# Fitting a nanobody to a DUF493 protein

How can a binder cover aromatic side chains on helices, hold a greasy terminal loop and still satisfy the polar groups between them? That is the problem posed by this site on a DUF493 domain-containing protein from Cytophagales.

Target sequence: MAERENRYASFREKLEIEYTWPSAYTFKFIVPQGNEEKVRELFPESEVLEKKSSKGNYTSLTARVMAESSDAIIEVYVRAQHIEGLIAL

Starting nanobody: EVQLVESGGGLVQAGGSLRLSCVASGITISSNTLAWYRQPPGNERDWVATINSLGTYYADSVKGRFTVSRDNAKNTLYLQMNSLEPEDTATYYCWDFDNLIWGQGTLVTVSS

Predicted starting complex, target first:
Amino acid sequence: MAERENRYASFREKLEIEYTWPSAYTFKFIVPQGNEEKVRELFPESEVLEKKSSKGNYTSLTARVMAESSDAIIEVYVRAQHIEGLIAL
Amino acid sequence: EVQLVESGGGLVQAGGSLRLSCVASGITISSNTLAWYRQPPGNERDWVATINSLGTYYADSVKGRFTVSRDNAKNTLYLQMNSLEPEDTATYYCWDFDNLIWGQGTLVTVSS
Repeated sequence: MAERENRYASFREKLEIEYTWPSAYTFKFIVPQGNEEKVRELFPESEVLEKKSSKGNYTSLTARVMAESSDAIIEVYVRAQHIEGLIAL
Repeated sequence: EVQLVESGGGLVQAGGSLRLSCVASGITISSNTLAWYRQPPGNERDWVATINSLGTYYADSVKGRFTVSRDNAKNTLYLQMNSLEPEDTATYYCWDFDNLIWGQGTLVTVSS
């Protein structure tokens, strides 16, 4: 927690400037085919809208969440960092 | 101190080219997922391009005109912007997804 707090302090500050919590926040990710479930697991209580690329090689996943804090947002991104080939939009 | 510092922005006429640089210090970016975003005046920040271990990716609006690359020896991310249009006017930001660090931005203004 202390390490995460220092490492992501700049990002947390920007989120605090942009948002007043709780607030709606939209995550948009693109992943290679086969990694969709890993993204859905980030959002167990939210609907995840999926759209495949025309060739089916990639899937765009969109989740709108009611976020309670900047740390809630950061936690999602930190978990997303472990998904191979993920692009955050 | 960990920083990403963008440069290379400026005023350019439509049809022109610019190369943006993003120099990282305090971290090594060689295998990170890195991206360029832009924020047009009065609008939200939009994704432009990403480079990761699997390759390079572009928004439809810039595909074929912009090229993202990195020089690991210089710890620097680049965005080559060709065939610039007035709609490309924005502050361009560098983003390191692995560290969740934004740069401060560099302004690109494309005049007709």

All structures and binding effects here are computed rather than measured, so they may be mistaken. Numbering runs sequentially along each chain, without an antibody scheme. Every replacement is made in the incumbent, the best nanobody so far, and judged against it.

## 1. Thr50→Asn

Problem: What does Thr50→Asn do in CDR2, the second binding loop?

Solution: It is predicted to be very harmful. Thr50 rests against target Ile87, and the new design has no reliable placement. Asparagine lacks threonine's methyl group, which probably suits that nonpolar neighbour.

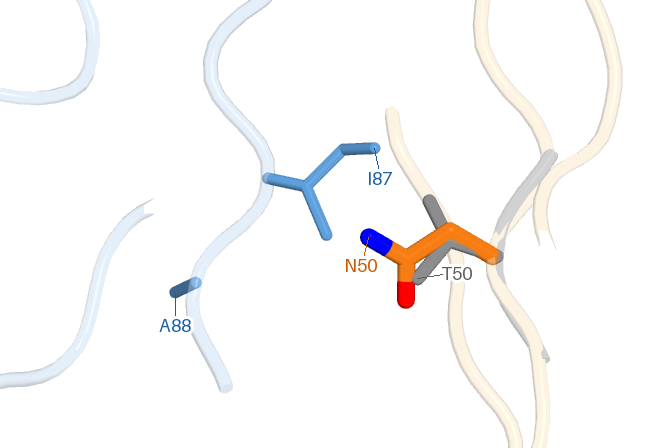
Thr50→Asn overlaid on the earlier pose, with the old side chain gray, the new one orange and target Ile87 and Ala88 blue. These views use one predicted model apiece and draw its polar contacts as dashes; some don't hold up in repeat predictions, and the text doesn't count them.

## 2. Asn52→Leu + Trp95→Met + Asp98→Met

Problem: How does Asn52→Leu + Trp95→Met + Asp98→Met fare?

Solution: The trio is predicted to be very harmful. Asn52 grazes target residues 85–87. In CDR3, Trp95 meets target Phe11, while the Asp98 backbone hydrogen-bonds to target Arg7 and Gln81. The new complex is uncertain, and no single replacement can be blamed.

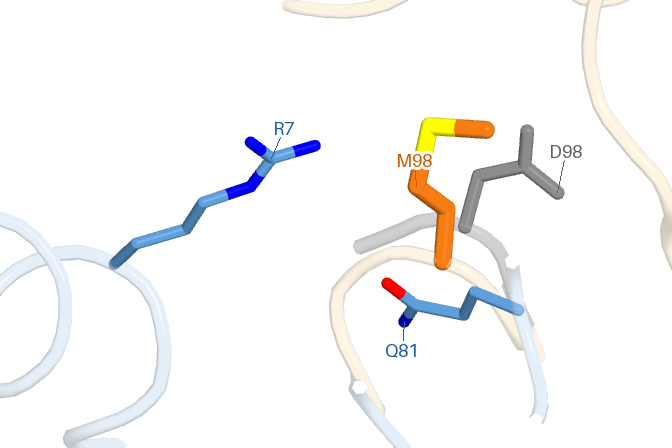
Asp98→Met overlaid on the earlier pose, beside target Arg7 and Gln81.

## 3. Leu100→Ser

Problem: What follows from Leu100→Ser in CDR3?

Solution: A strongly harmful effect is predicted. Leu100 nestles among target Tyr8, Phe11 and Tyr77, an aromatic patch on the helices. Small, polar serine probably cannot cover those rings, and no dependable binding arrangement emerges.

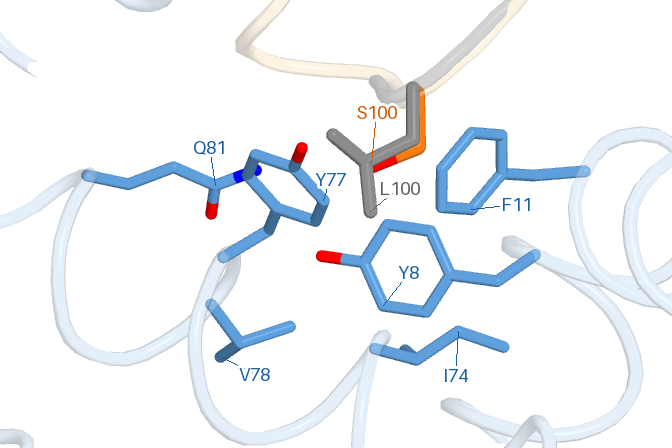
Leu100→Ser overlaid on the earlier pose, among target Tyr8, Phe11 and Tyr77.

## 4. Phe97→Leu

Problem: How does the site respond to Phe97→Leu?

Solution: This replacement is predicted to be very harmful. Phe97 contacts target Tyr77, Ala80, Gln81, Leu86 and Ala88, bridging helix and loop. Leucine keeps only the backbone hydrogen bond to target Gln81, apparently being too small to span the gap. A new contact between binder Leu100 and target Ile74 does not compensate.

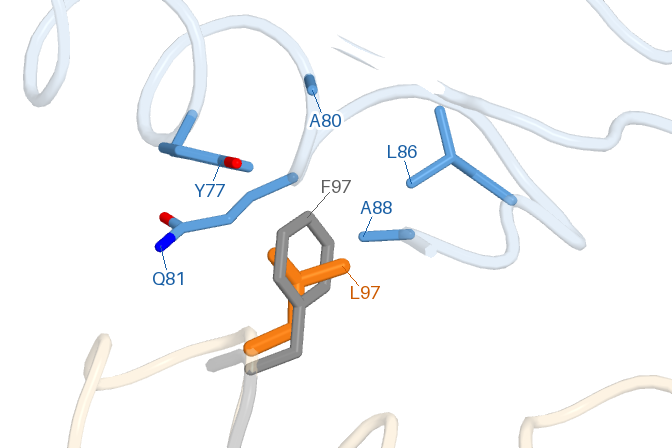
Phe97→Leu with target Tyr77, Ala80, Gln81, Leu86 and Ala88.

## 5. Leu54→Asn

Problem: What is the effect of Leu54→Asn in CDR2?

Solution: It is predicted to be severely harmful. Leu54 lies against target Gly85, whereas the asparagine design cannot be placed with confidence. A polar amide may be costly to bury against this loop.

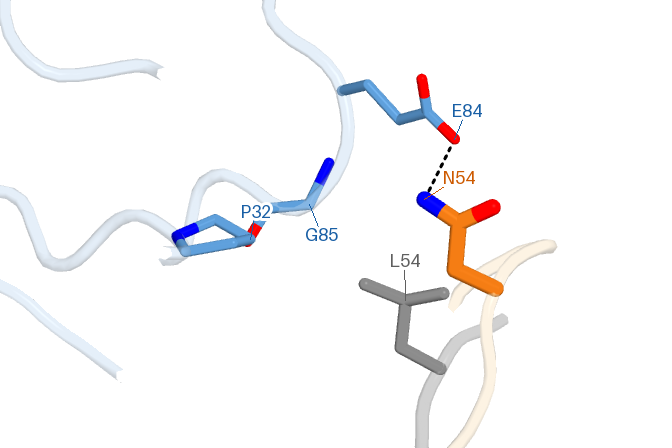
Leu54→Asn near target Pro32, Glu84 and Gly85.

## 6. Leu54→Glu

Problem: What happens when Leu54→Glu adds a charge?

Solution: Glutamate is predicted to be very harmful. Leucine's contact with target Gly85 gives way to an uncertain complex. Repulsion from nearby target Glu84 could contribute, though it cannot explain the result with neutral asparagine.

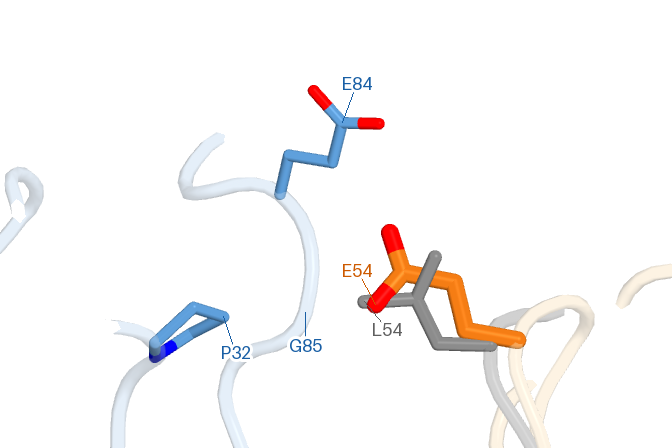
Leu54→Glu overlaid on the earlier pose, near target Pro32, Glu84 and Gly85.

## 7. Leu100→Arg

Problem: How does Leu100→Arg compare with the incumbent?

Solution: The change is predicted to be highly harmful. Leucine's seat against target Tyr8, Phe11 and Tyr77 has no trustworthy counterpart in the new model. Arginine can stack on rings, but together with serine it suggests that this patch prefers a nonpolar occupant.

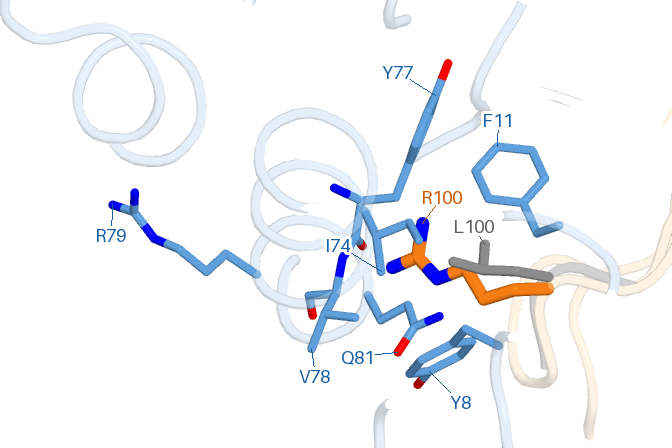
Leu100→Arg overlaid on the earlier pose, among target Tyr8, Phe11 and Tyr77.

## 8. Asn52→Trp

Problem: What comes of Asn52→Trp?

Solution: Tryptophan is predicted to be very harmful here. Asn52 only brushes target Gly85, Leu86 and Ile87, yet enlarging it leaves the docking unresolved. A light contact need not mean there is room for a double ring.

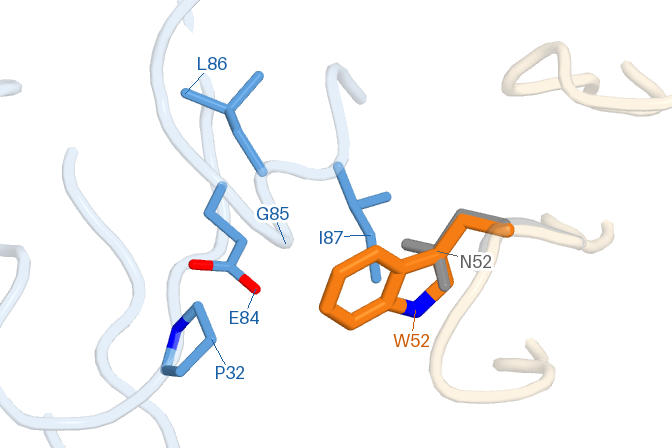
Asn52→Trp overlaid on the earlier pose, beside target Gly85, Leu86 and Ile87.

## 9. Thr28→Ser + Leu54→Gly + Asp98→His

Problem: What does Thr28→Ser + Leu54→Gly + Asp98→His do?

Solution: Together they are predicted to be very harmful. Position 28 makes no lasting target contact either way, and His98 preserves the backbone bonds to target Arg7 and Gln81. Gly54 loses the contact with target Gly85 and may loosen CDR2, but its share is not isolated.

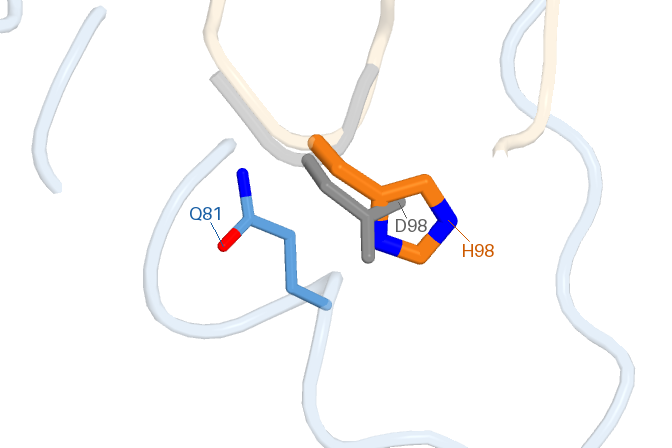
Asp98→His beside target Gln81.

## 10. Ser31→Lys

Problem: How does Ser31→Lys in CDR1 fare?

Solution: It is predicted to be helpful, and this design succeeds the starting nanobody as the incumbent. Neither serine nor lysine touches the target consistently, so the contacts do not explain the gain. Lys31 is carried forward.

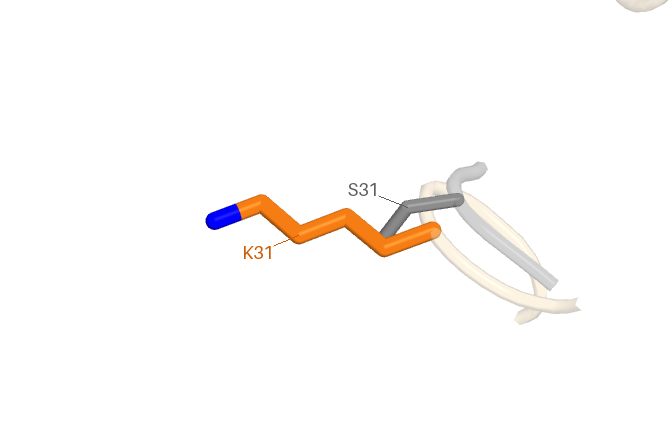
Ser31→Lys, with no target residue close enough to draw.

## 11. Leu54→Val

Problem: What difference does Leu54→Val make?

Solution: Valine is predicted to be very harmful. In the incumbent, Leu54 reaches target Glu84 and Gly85, while Val54 holds neither. Being nonpolar is evidently not enough here, and branching close to the backbone may disturb the loop.

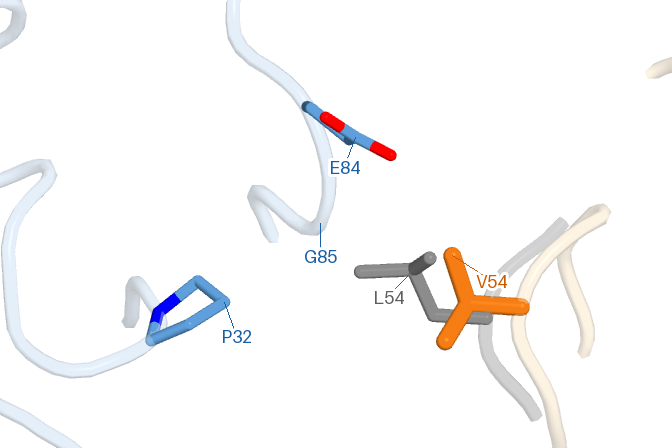
Leu54→Val near target Pro32, Glu84 and Gly85.

## 12. Asp98→His

Problem: What does Asp98→His do alone?

Solution: It is predicted to be harmless but no real improvement, so the incumbent stays. The hydrogen bonds to target Arg7 and Gln81 survive, presumably because they use the binder's backbone. Binder Trp95 trades target Phe11 for Ala88. The loss in design 9 therefore more likely involves its other replacements.

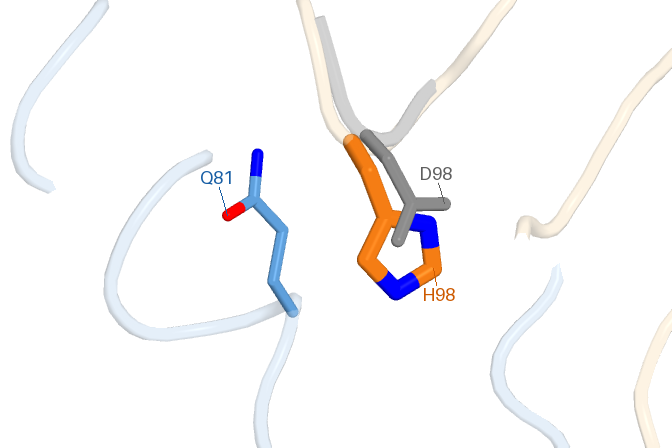
Asp98→His next to target Gln81.

## 13. Thr50→Asn + Leu54→Phe + Phe97→Trp

Problem: What results from Thr50→Asn + Leu54→Phe + Phe97→Trp?

Solution: The combination is predicted to be very harmful. All three original residues touch the target's terminal loop, and the altered nanobody finds no convincing position. Thr50→Asn is a reasonable suspect, given its effect alone.

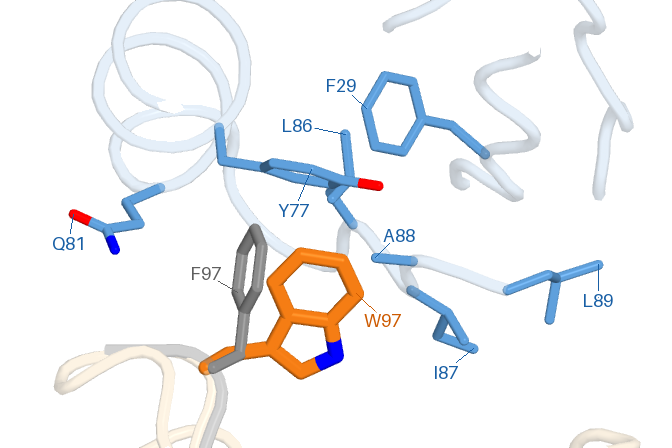
Phe97→Trp overlaid on the earlier pose, near target Phe29, Tyr77, Gln81 and Leu86.

## 14. Leu54→Phe + Phe97→Trp + Ile101→Val

Problem: What results from Leu54→Phe + Phe97→Trp + Ile101→Val?

Solution: This set is predicted to be helpful, and all three join Lys31 in the new incumbent. Trp97 keeps the contacts with target Tyr77, Ala80, Gln81, Leu86 and Ala88, along with the backbone bond to Gln81. Its larger ring may fill that hollow better, although no replacement can take sole credit.

Phe54 gives up target Glu84 and Gly85, so those contacts appear dispensable, and Val101 loses a faint touch on target Ser10. Binder Trp102 gains contact with target Phe11, while binder Trp47 and Tyr57 release target Ile87 and Tyr58, respectively. The contrast with design 13 again points to Asn50, though position 101 also differs.

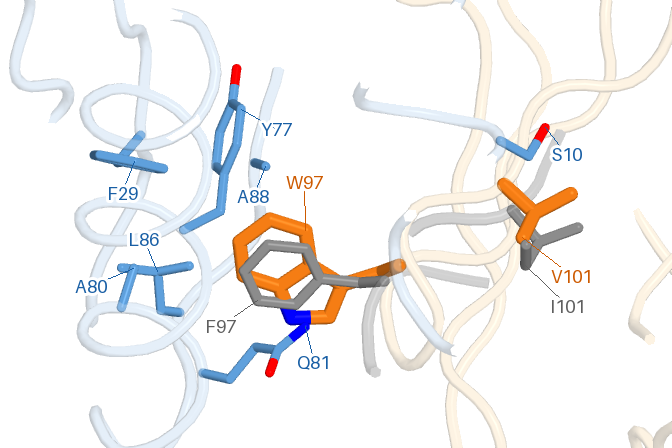
Phe97→Trp and Ile101→Val with target residues including Ser10, Tyr77, Gln81 and Leu86.

## 15. Asp98→Asn + Asn99→His + Leu100→Phe

Problem: How does CDR3 take Asp98→Asn + Asn99→His + Leu100→Phe?

Solution: A very harmful effect is predicted. The original stretch hydrogen-bonds to target Arg7 and Gln81 and covers the aromatic patch, while the new arrangement is unreliable. Losing Asn99's bond to target Arg7 or crowding the patch could each matter.

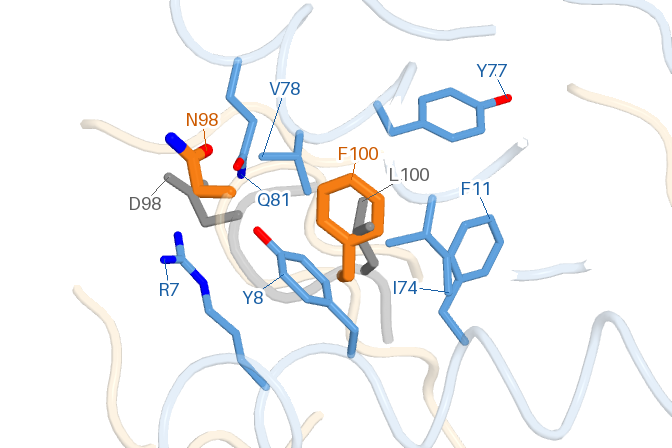
Leu100→Phe and Asp98→Asn near target Arg7, Tyr8, Phe11, Tyr77 and Gln81.

## 16. Thr50→Lys + Tyr57→Glu + Leu100→Glu

Problem: What is the effect of Thr50→Lys + Tyr57→Glu + Leu100→Glu?

Solution: These replacements are predicted to be severely harmful. Thr50 and Tyr57 cover target Ile87, and Leu100 covers the aromatic patch. No credible complex remains, plausibly because burying charges against nonpolar surfaces strips away their water with little return.

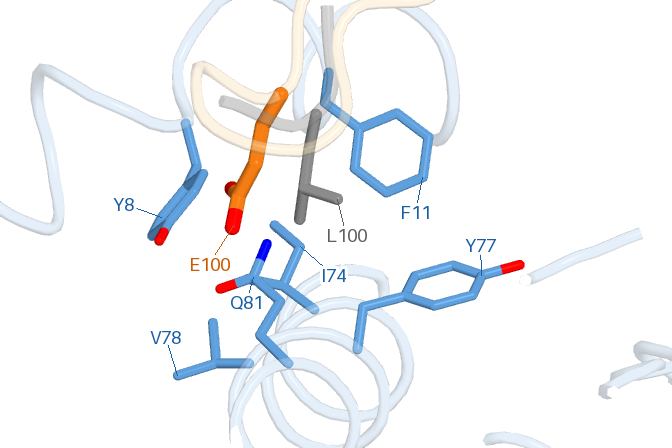
Leu100→Glu overlaid on the earlier pose, among target Tyr8, Phe11 and Tyr77.

## 17. Tyr57→Leu + Trp97→Tyr + Asp98→His

Problem: How does Tyr57→Leu + Trp97→Tyr + Asp98→His fare?

Solution: It is predicted to be very harmful. Tyr57 leans on target Ile87 and Trp97 bridges helix and loop, but their successors cannot be located reliably. Since His98 is tolerated in design 12, suspicion falls on the lost ring at 57 or the added hydroxyl at 97.

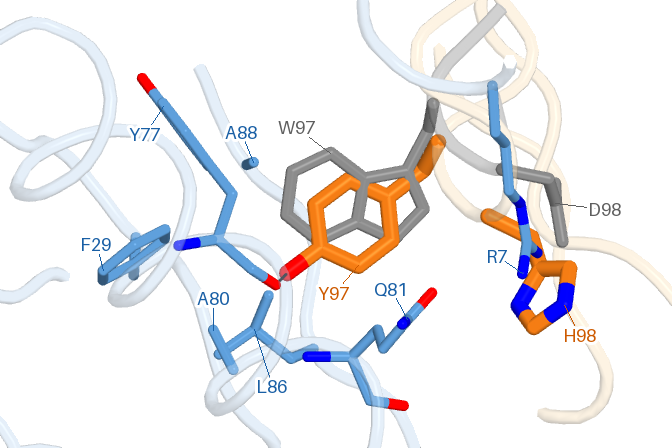
Trp97→Tyr and Asp98→His near target Arg7, Tyr77, Gln81 and Leu86.

## 18. Asp98→Phe

Problem: What follows from Asp98→Phe?

Solution: Phenylalanine is predicted to be highly harmful here. Asp98 bonds to target Arg7 and Gln81 through its backbone, yet this side-chain change puts the whole docking in doubt. Given the tolerance for histidine, the position may need some polarity.

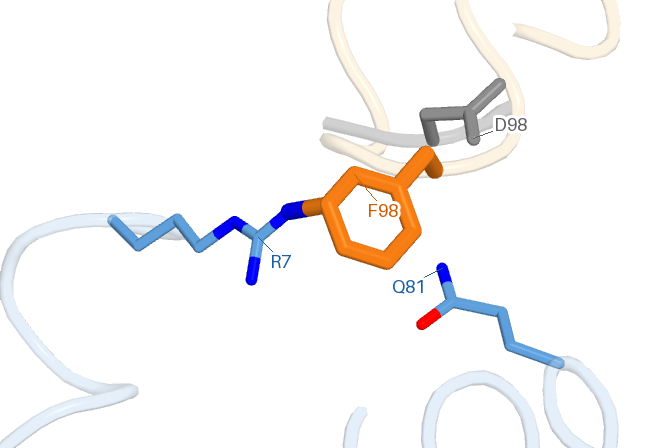
Asp98→Phe beside target Arg7 and Gln81.

## 19. Leu100→Phe

Problem: What does Leu100→Phe do alone?

Solution: It is predicted to be very harmful. Leucine fits against target Tyr8, Phe11 and Tyr77, whereas phenylalanine yields no well-defined complex. Shape seems to matter as well as greasiness, and a rigid ring may be too bulky.

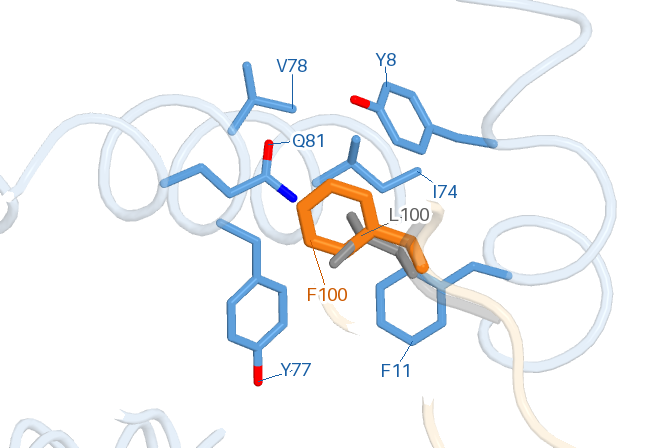
Leu100→Phe overlaid on the earlier pose, among target Tyr8, Phe11 and Tyr77.

## What this target wants

The best design carries Ser31→Lys + Leu54→Phe + Phe97→Trp + Ile101→Val. It is predicted to be far better than the start, with a confidently modelled interface.

Final nanobody: EVQLVESGGGLVQAGGSLRLSCVASGITISKNTLAWYRQPPGNERDWVATINSFGTYYADSVKGRFTVSRDNAKNTLYLQMNSLEPEDTATYYCWDWDNLVWGQGTLVTVSS

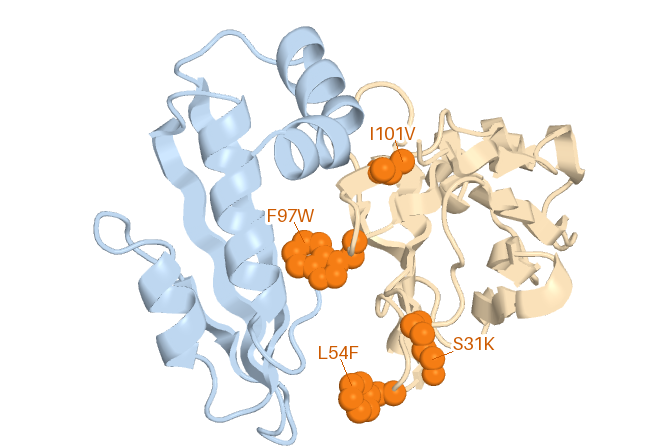
The final complex, with the target pale blue, the binder pale orange and side chains that differ from the start as orange spheres.

The predictions favor an interface built around CDR3. Binder position 97 suits a large aromatic, phenylalanine or tryptophan, between the target's helix and terminal loop, and position 100 suits leucine against target Tyr8, Phe11 and Tyr77. Between them, aspartate or histidine at 98 offers its backbone to target Arg7 and Gln81, and binder Asn99 also bonds to that arginine.

Around this core, the favored design keeps Thr50 and Tyr57 on target Ile87, Trp95 and Trp102 on target Phe11, and framework Tyr37 and Trp47 on target Leu89, with Tyr37 also bonding to the backbone of target Ala88. Lysine is favored at binder position 31, for reasons the contacts do not reveal.

In the binder, the predictions argue against leucine at 97, phenylalanine at 98, and serine, arginine or phenylalanine at 100. They also disfavor asparagine at 50 and tryptophan at 52. At 54 they favor leucine, or phenylalanine with its accompanying replacements, over asparagine, glutamate or valine.